# Substitutions in a minibinder against OGFOD1

The target was the Fe2OG dioxygenase domain of mouse prolyl 3-hydroxylase OGFOD1: PTIDMSCAKYEFTDALLCHDDELEGRRIAFILYLVPSWDRDLGGTLDLYDTDEHLQPKQIVKSLIPSWNKLVFFEVSPVSFHQVSEVLSEETSRLSISGWFYG

The starting design was an 81-residue minibinder: MEKEEIKLISEKVEIDDREDLEEIVKQIRKEYGDGDVVATAKRDRDTGELILYVYIYDKNNDVDIYVIERNKDGTVYMYLL

The predicted pose of the binder on its target:
Amino acid sequence: PTIDMSCAKYEFTDALLCHDDELEGRRIAFILYLVPSWDRDLGGTLDLYDTDEHLQPKQIVKSLIPSWNKLVFFEVSPVSFHQVSEVLSEETSRLSISGWFYG
Amino acid sequence: MEKEEIKLISEKVEIDDREDLEEIVKQIRKEYGDGDVVATAKRDRDTGELILYVYIYDKNNDVDIYVIERNKDGTVYMYLL
């Protein structure tokens, strides 16, 4: 099995729009957060969506707050819709290592 | 990277907030059907305008990166980065 990994840095105003990570071979997405101090008011949350009857993203049903050394996994699928909310911290960047397990 | 053709993608869509950008990305996804389209957004530090970066992957995992932003006259354009 193959793993892709990269460093990601989100700065003030950065956001990642809703998507499902679908690409051939991607099985499991992972994110390792490397932020020292972070709370909900700083944005940059990993927001998970549910879907409507047409399998399109409907609404955010869970938001995960970055925290030091937190590792998140989720299965890549046609309905694994998620986003990163706008970073509202002018002083601290949202740092992470993320990627995919392939199969 | 060589810059390519600038084209107008929407004359009606306001790029004022996140919802406008998501609609633009949705339209792009319709055109690419079975490709992977991922978008990031940020605000221009000097103007406060939203800028959208769109990553369009082909079947070989090659990516084209497009910038989508608003002209001062309000038109929304897209160009290859």

At the starting site, strand 2 of the binder ran alongside a target loop. Binder residues A39, A41 and R43 formed backbone hydrogen bonds with target L17, A15 and T13, respectively. Target L17 also rested against binder R18, E22, A39 and L52. Farther along, binder R29 hydrogen-bonded to the backbone of target C18, and binder D36 formed a salt bridge with target R26 while lying near the like charge of target D20.

All structures and binding effects described here, however plausible, were computed rather than measured. Each round altered the baseline, meaning the best design up to that point, and was judged against it.

## Round 1: V37L + A39I

Both substitutions lay in binder strand 2. V37 only grazed target H19, whereas A39 paired with the backbone of target L17 and lay against that residue.

With V37L + A39I, the binder was predicted to grip the target more loosely, and the pair was discarded. No reliable bound arrangement emerged. A branched isoleucine may have crowded L17, but its effect could not be separated from that of V37L.

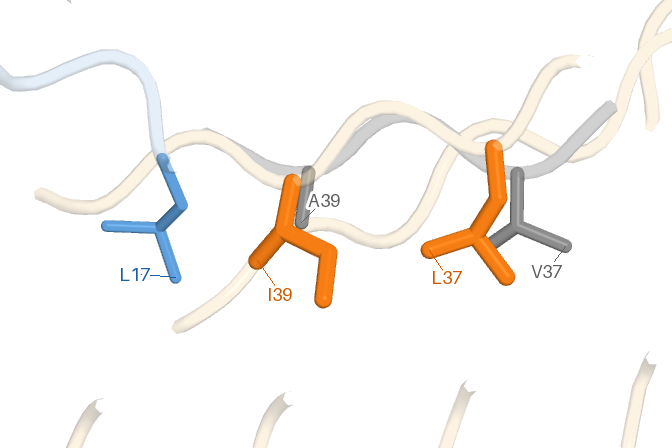
Binder substitutions V37L + A39I near target L17, with old side chains in gray, new ones in orange and target residues in blue. Dashes in these pictures mark polar contacts in a single prediction; the text counts only contacts that most of the models share.

## Round 2: K42F + L52I

Binder K42, in strand 2, lay against target D14, and L52, in strand 3, touched target L17.

Predicted affinity fell sharply after K42F + L52I, so the baseline stood. The variant could not be placed confidently on the target. Phenylalanine removed a positive charge beside an aspartate, and isoleucine moved a branch closer to the backbone beneath L17; either could have been responsible.

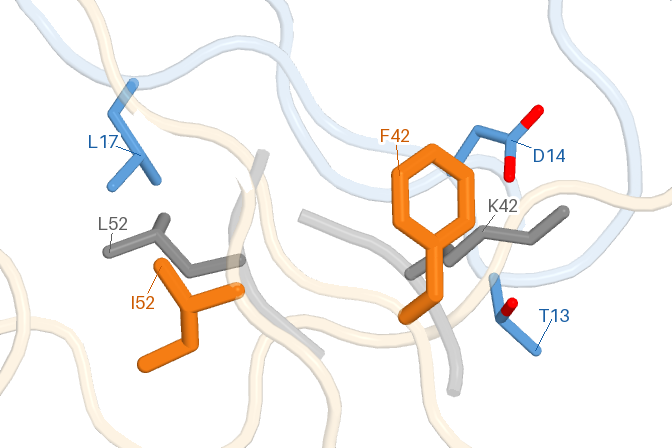
K42F + L52I overlaid on the earlier pose, with target T13, D14 and L17.

## Round 3: K42D

This substitution reversed the charge of binder K42, the neighbor of target D14, with no accompanying change.

The computed consequence for complex formation was a large loss, and K42D was rejected. Again there was no dependable pose. Lysine probably suited this spot because its long chain could lie along D14 while offering a complementary charge. Aspartate provided neither feature and may have added repulsion.

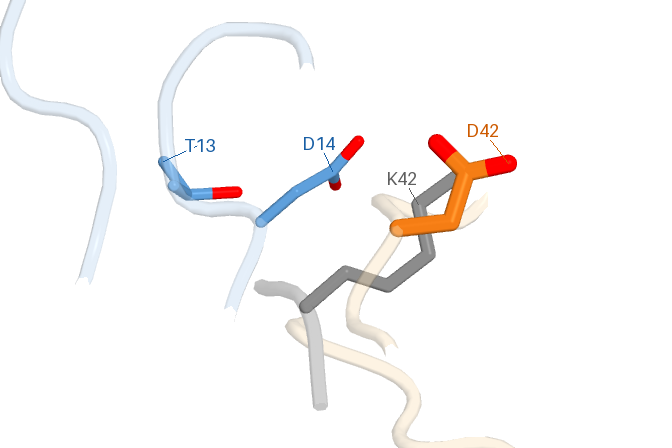
K42D overlaid on the earlier pose, with target T13 and D14.

## Round 4: N61H

Binder N61, in strand 4, made only glancing contact with target Y102.

The likely effect of N61H was stronger predicted binding, and this variant became the baseline. The histidine packed against target L23 and Y102 and formed hydrogen bonds to Y102 and the backbone of target E24. An imidazole ring combines a flat face with polar nitrogens, which plausibly let one side chain serve both the nonpolar and polar groups here.

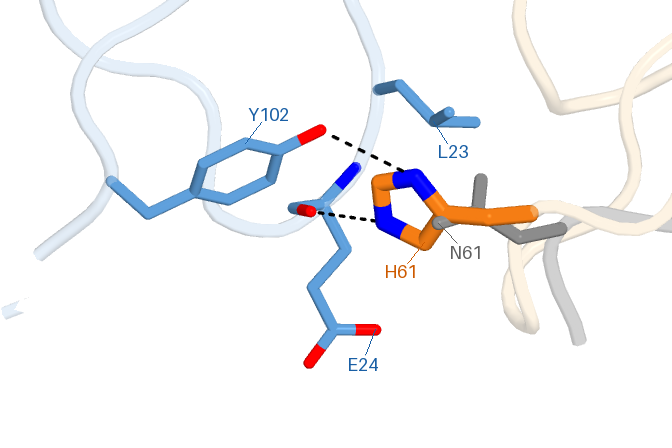
N61H with target L23, E24 and Y102.

## Round 5: R45E

Binder R45, in a loop, formed a salt bridge with target E11 in the new baseline.

Once R45E was made, the modelled grip on the target loosened, and arginine was retained. The glutamate found no lasting partner. The simplest inference was that an attractive pair of charges had been exchanged for two acids that stayed apart.

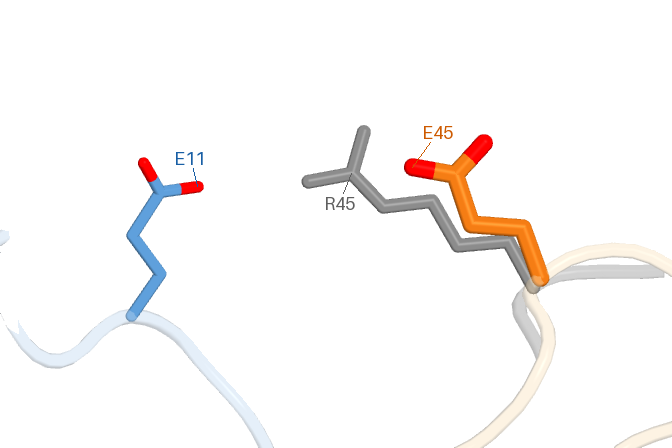
R45E with target E11.

## Round 6: Y57D

Binder Y57, in strand 3, rested against target L23.

Computed affinity decreased greatly following Y57D, which was not kept. No convincing complex was obtained. A short, charged side chain is a poor replacement for an aromatic ring against leucine. Aspartate also tends to destabilize strands, so the binder's own fold may have suffered.

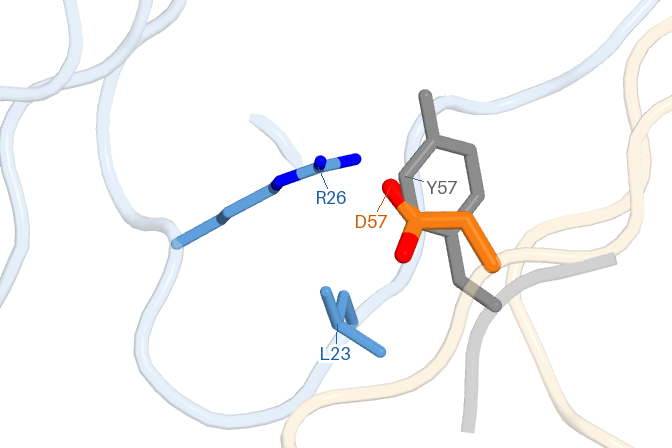
Y57D with target L23 and R26.

## Round 7: R18M + K42L

Binder R18, in helix 1, now only brushed target A15 and L17, while K42 still lay against target D14.

For complex formation, R18M + K42L brought a large predicted loss, leaving the baseline unchanged. The binding mode became uncertain. This was the third variant to fare badly without K42, consistent with a need for lysine there, although R18M might also have contributed.

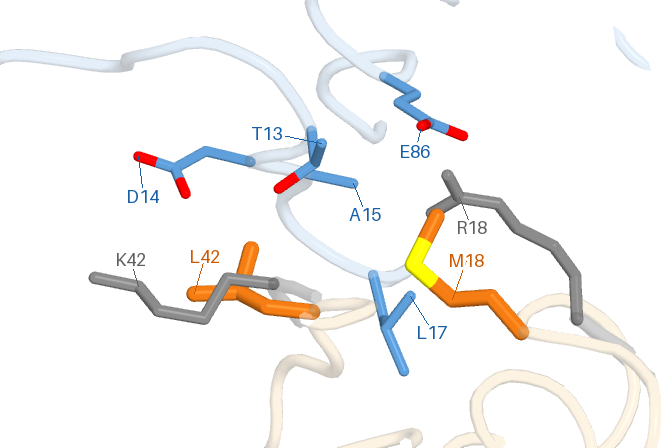
R18M + K42L overlaid on the earlier pose, with target T13, D14, A15, L17 and E86.

## Round 8: H61A

This substitution trimmed binder H61, which touched target L23 and Y102 and hydrogen-bonded to target Y102 and E24, to a methyl group.

Binding was expected to weaken with H61A, so histidine stayed. Alanine made no persistent target contact, and binder D36 also lost its proximity to target D20 and D21. Together with round 4, this suggested that the histidine's reach and bonding ability mattered, rather than simply the removal of asparagine.

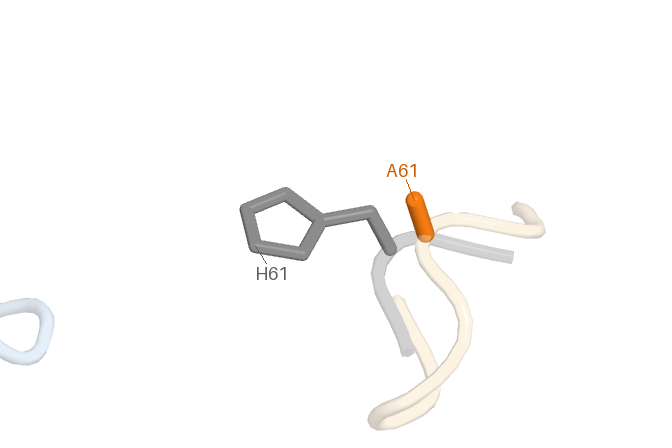
H61A, with the old binder laid onto the new pose.

## Round 9: A39L + Y57F

Binder A39 sat against target L17 within the backbone pairing, and Y57 lay on target L23.

Carrying A39L + Y57F, the binder was predicted to hold the target far more loosely, and both were dropped. No trustworthy pose was found. Phenylalanine preserved the ring at 57, so crowding at 39 was the more natural suspect, as in round 1. Neither round isolated position 39, however, and the tyrosine hydroxyl could have mattered.

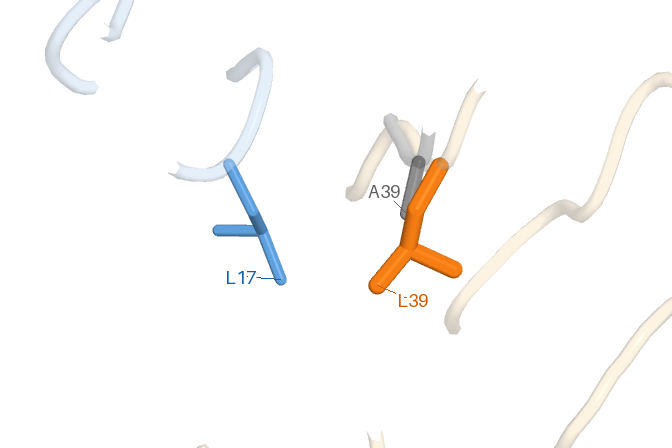
A39L, from the pair A39L + Y57F, with target L17.

## Round 10: L21F

Binder L21, in helix 1, lay just within reach of target L17.

Modelled affinity decreased following L21F, and the substitution was set aside. The larger ring made no consistent target contact, and binder H61 lost its hydrogen bond to the backbone of target E24. That distant change suggested that phenylalanine had disturbed the binder's internal packing or its seating on the target.

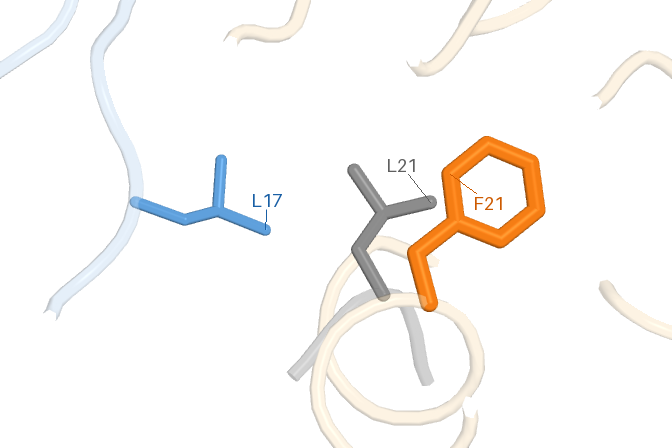
L21F with target L17.

## Round 11: L50W

Binder L50, in strand 3, had no sustained contact with the target.

The predicted consequence of L50W was a gain in complex formation, and it joined N61H in the baseline. Tryptophan reached target A15 and E86. Binder R43 gained packing and a salt bridge with E86, binder E22 gained contact with target C18, and binder D36 no longer lay near the acidic target D20 and D21. The broad indole probably spanned a gap that leucine could not, with the surrounding adjustments perhaps adding to the benefit.

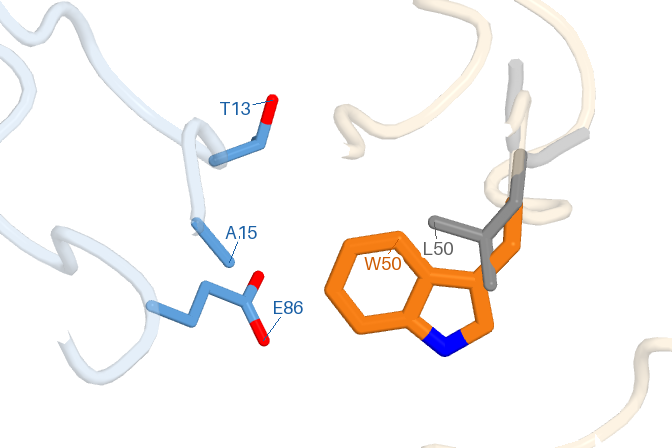
L50W with target T13, A15 and E86.

## Round 12: E14P + E22K

Binder E14 lay in a loop with no regular target partner. Binder E22, in helix 1, touched target L17 and C18 and hydrogen-bonded to the C18 backbone.

The computed effect of E14P + E22K was much weaker binding, and neither was adopted. The complex had no well-defined pose. Lysine cannot accept a hydrogen bond as glutamate does, which offered one explanation; distortion of the binder's loop by proline offered another.

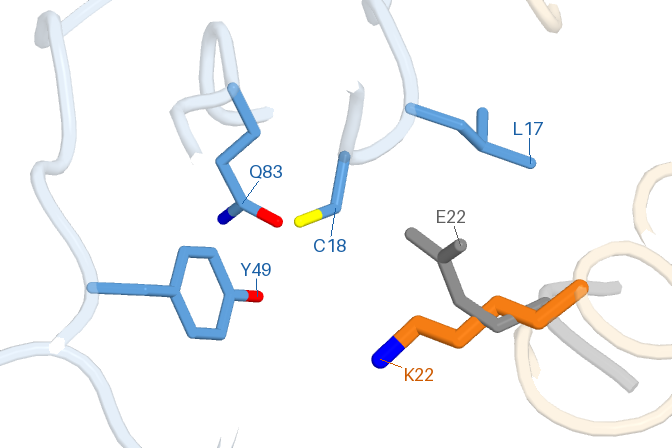
E22K, from the pair E14P + E22K, with target L17, C18, Y49 and Q83.

## Round 13: R18V

In the current baseline, binder R18 hydrogen-bonded to target Q83.

With R18V, the binder was predicted to grip about as tightly as before, and the baseline was left in place. Valine only skimmed target L17. Binder K42 regained contact with target D14, while binder E22, R43 and L52 lost packing against target C18, E86 and L17, respectively. The bond to Q83 thus appeared dispensable.

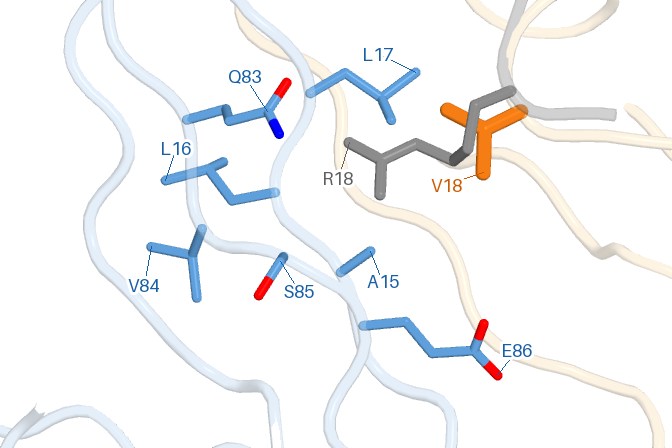
R18V with nearby target residues, including L17 and Q83.

## Round 14: R18K

This substitution kept the positive charge of binder R18 but removed the guanidinium group of the residue bonded to target Q83.

Predicted affinity was maintained following R18K, which was not carried forward. Lysine lay against target L17 without bonding to Q83, and binder E22 lost its packing on target C18. Since valine had performed similarly, position 18 seemed to require neither a charge nor one particular length.

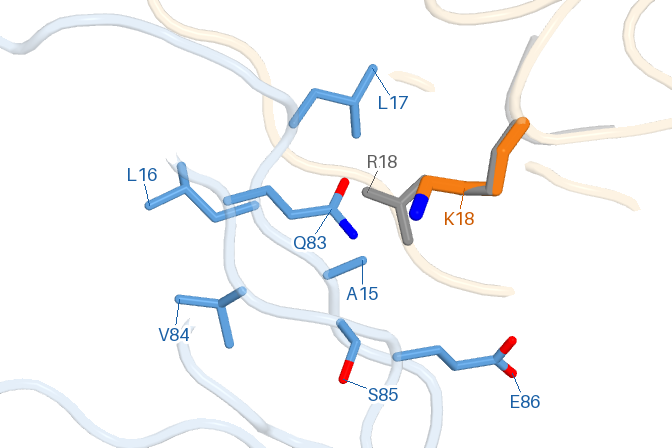
R18K with nearby target residues, including L17 and Q83.

## Round 15: L21V

Here binder L21, still at the fringe of target L17, was shortened.

L21V produced a computed loss in complex formation, so leucine remained. Valine did pack on L17, and binder R45 gained contact with target F12, although binder E22 lost its packing on target C18. These contacts did not readily explain the decline. With both a larger and a smaller residue disfavored, leucine may simply have fitted the helix and its surroundings best.

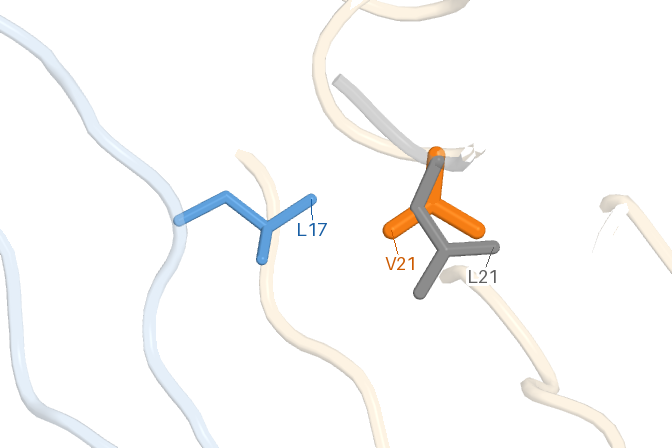
L21V with target L17.

## Round 16: R29F + L52F

Binder R29, in helix 1, hydrogen-bonded to the backbone of target C18, and L52 touched target L17.

Binding was expected to become much weaker with R29F + L52F, and the pair was rejected. F52 still met L17, but F29 had no stable target contact. Binder E22 lost both its hydrogen bond and its packing with C18, and binder R43 lost packing on target E86, while binder V38 gained contact with target L16. Losing both bonds to C18 was a plausible cause, though the blame could not be divided between the substitutions.

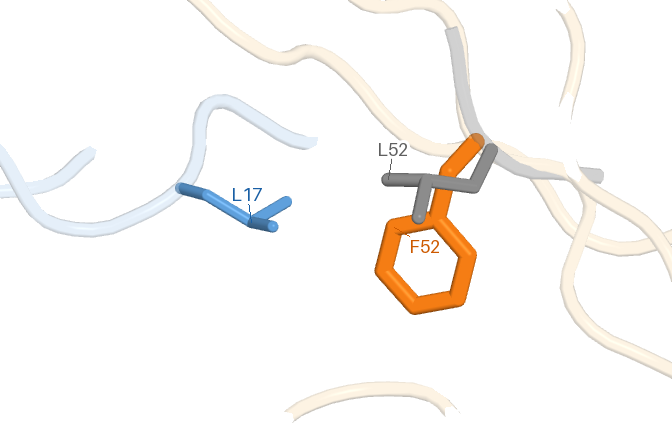
L52F, from the pair R29F + L52F, with target L17.

## Round 17: R18Q + D36L

Binder R18 hydrogen-bonded to target Q83. Binder D36, in strand 2, touched target L23 and formed a salt bridge with target R26.

Once R18Q + D36L was made, the binder was predicted to grip more tightly, and both entered the baseline. Q18 kept the bond to Q83 and packed on target L17. L36 gave up the salt bridge but lay against target D21, E22 and L23. Binder V38, K42 and Y57 regained packing on target H19, D14 and L23, respectively, while binder E22 and R43 lost packing on target C18 and E86. An uncharged side chain may have suited this acidic stretch better than aspartate, but neither substitution was tested alone.

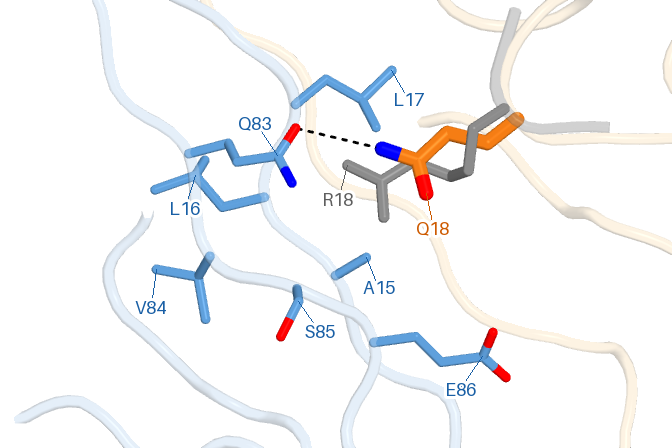
R18Q, from the pair R18Q + D36L, with nearby target residues including L17 and Q83.

## The resulting design

The best design combined R18Q + D36L + L50W + N61H: MEKEEIKLISEKVEIDDQEDLEEIVKQIRKEYGDGLVVATAKRDRDTGEWILYVYIYDKNHDVDIYVIERNKDGTVYMYLL

Its predicted binding was far better than that of the starting design, and its interface was modelled with confidence.

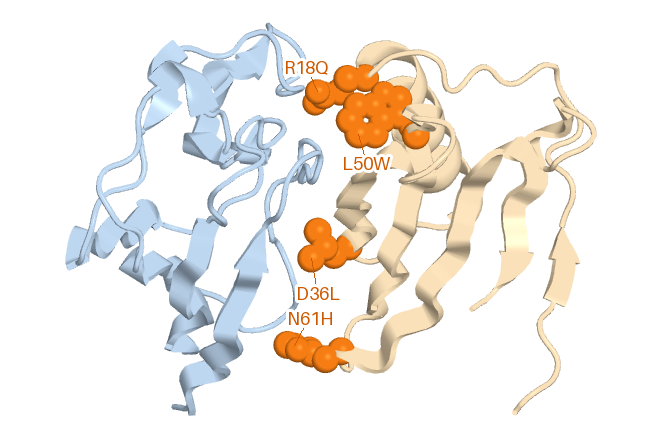
The whole final complex, with the target in pale blue, the binder in pale orange and side chains that differ from the start as orange spheres.

## What the target wants from a binder

The predictions favored a strand paired with the backbone of target T13, A15 and L17 through binder positions 43, 41 and 39. Around target L17 and C18, they favored keeping binder A39, L21 and L52, together with the hydrogen-bonding E22 and R29. Of these, only position 21 was tested alone. Position 18 was more permissive, accepting arginine, lysine, valine and, alongside D36L, glutamine.

Toward one end of the site, the favored binder had positive side chains at 42, 43 and 45, which met target D14, E86 and E11 in the models, and a large aromatic residue at 50 reaching E86. At the other end, it surrounded target L23 with leucine at 36, tyrosine at 57 and histidine at 61, the last also engaging target E24 and Y102.

The predictions argued most directly against acids at binder positions 42, 45 and 57, alanine at 61, and phenylalanine or valine at 21. On the weaker evidence of paired substitutions, they also discouraged bulk at 39 and the loss of hydrogen bonds to target C18.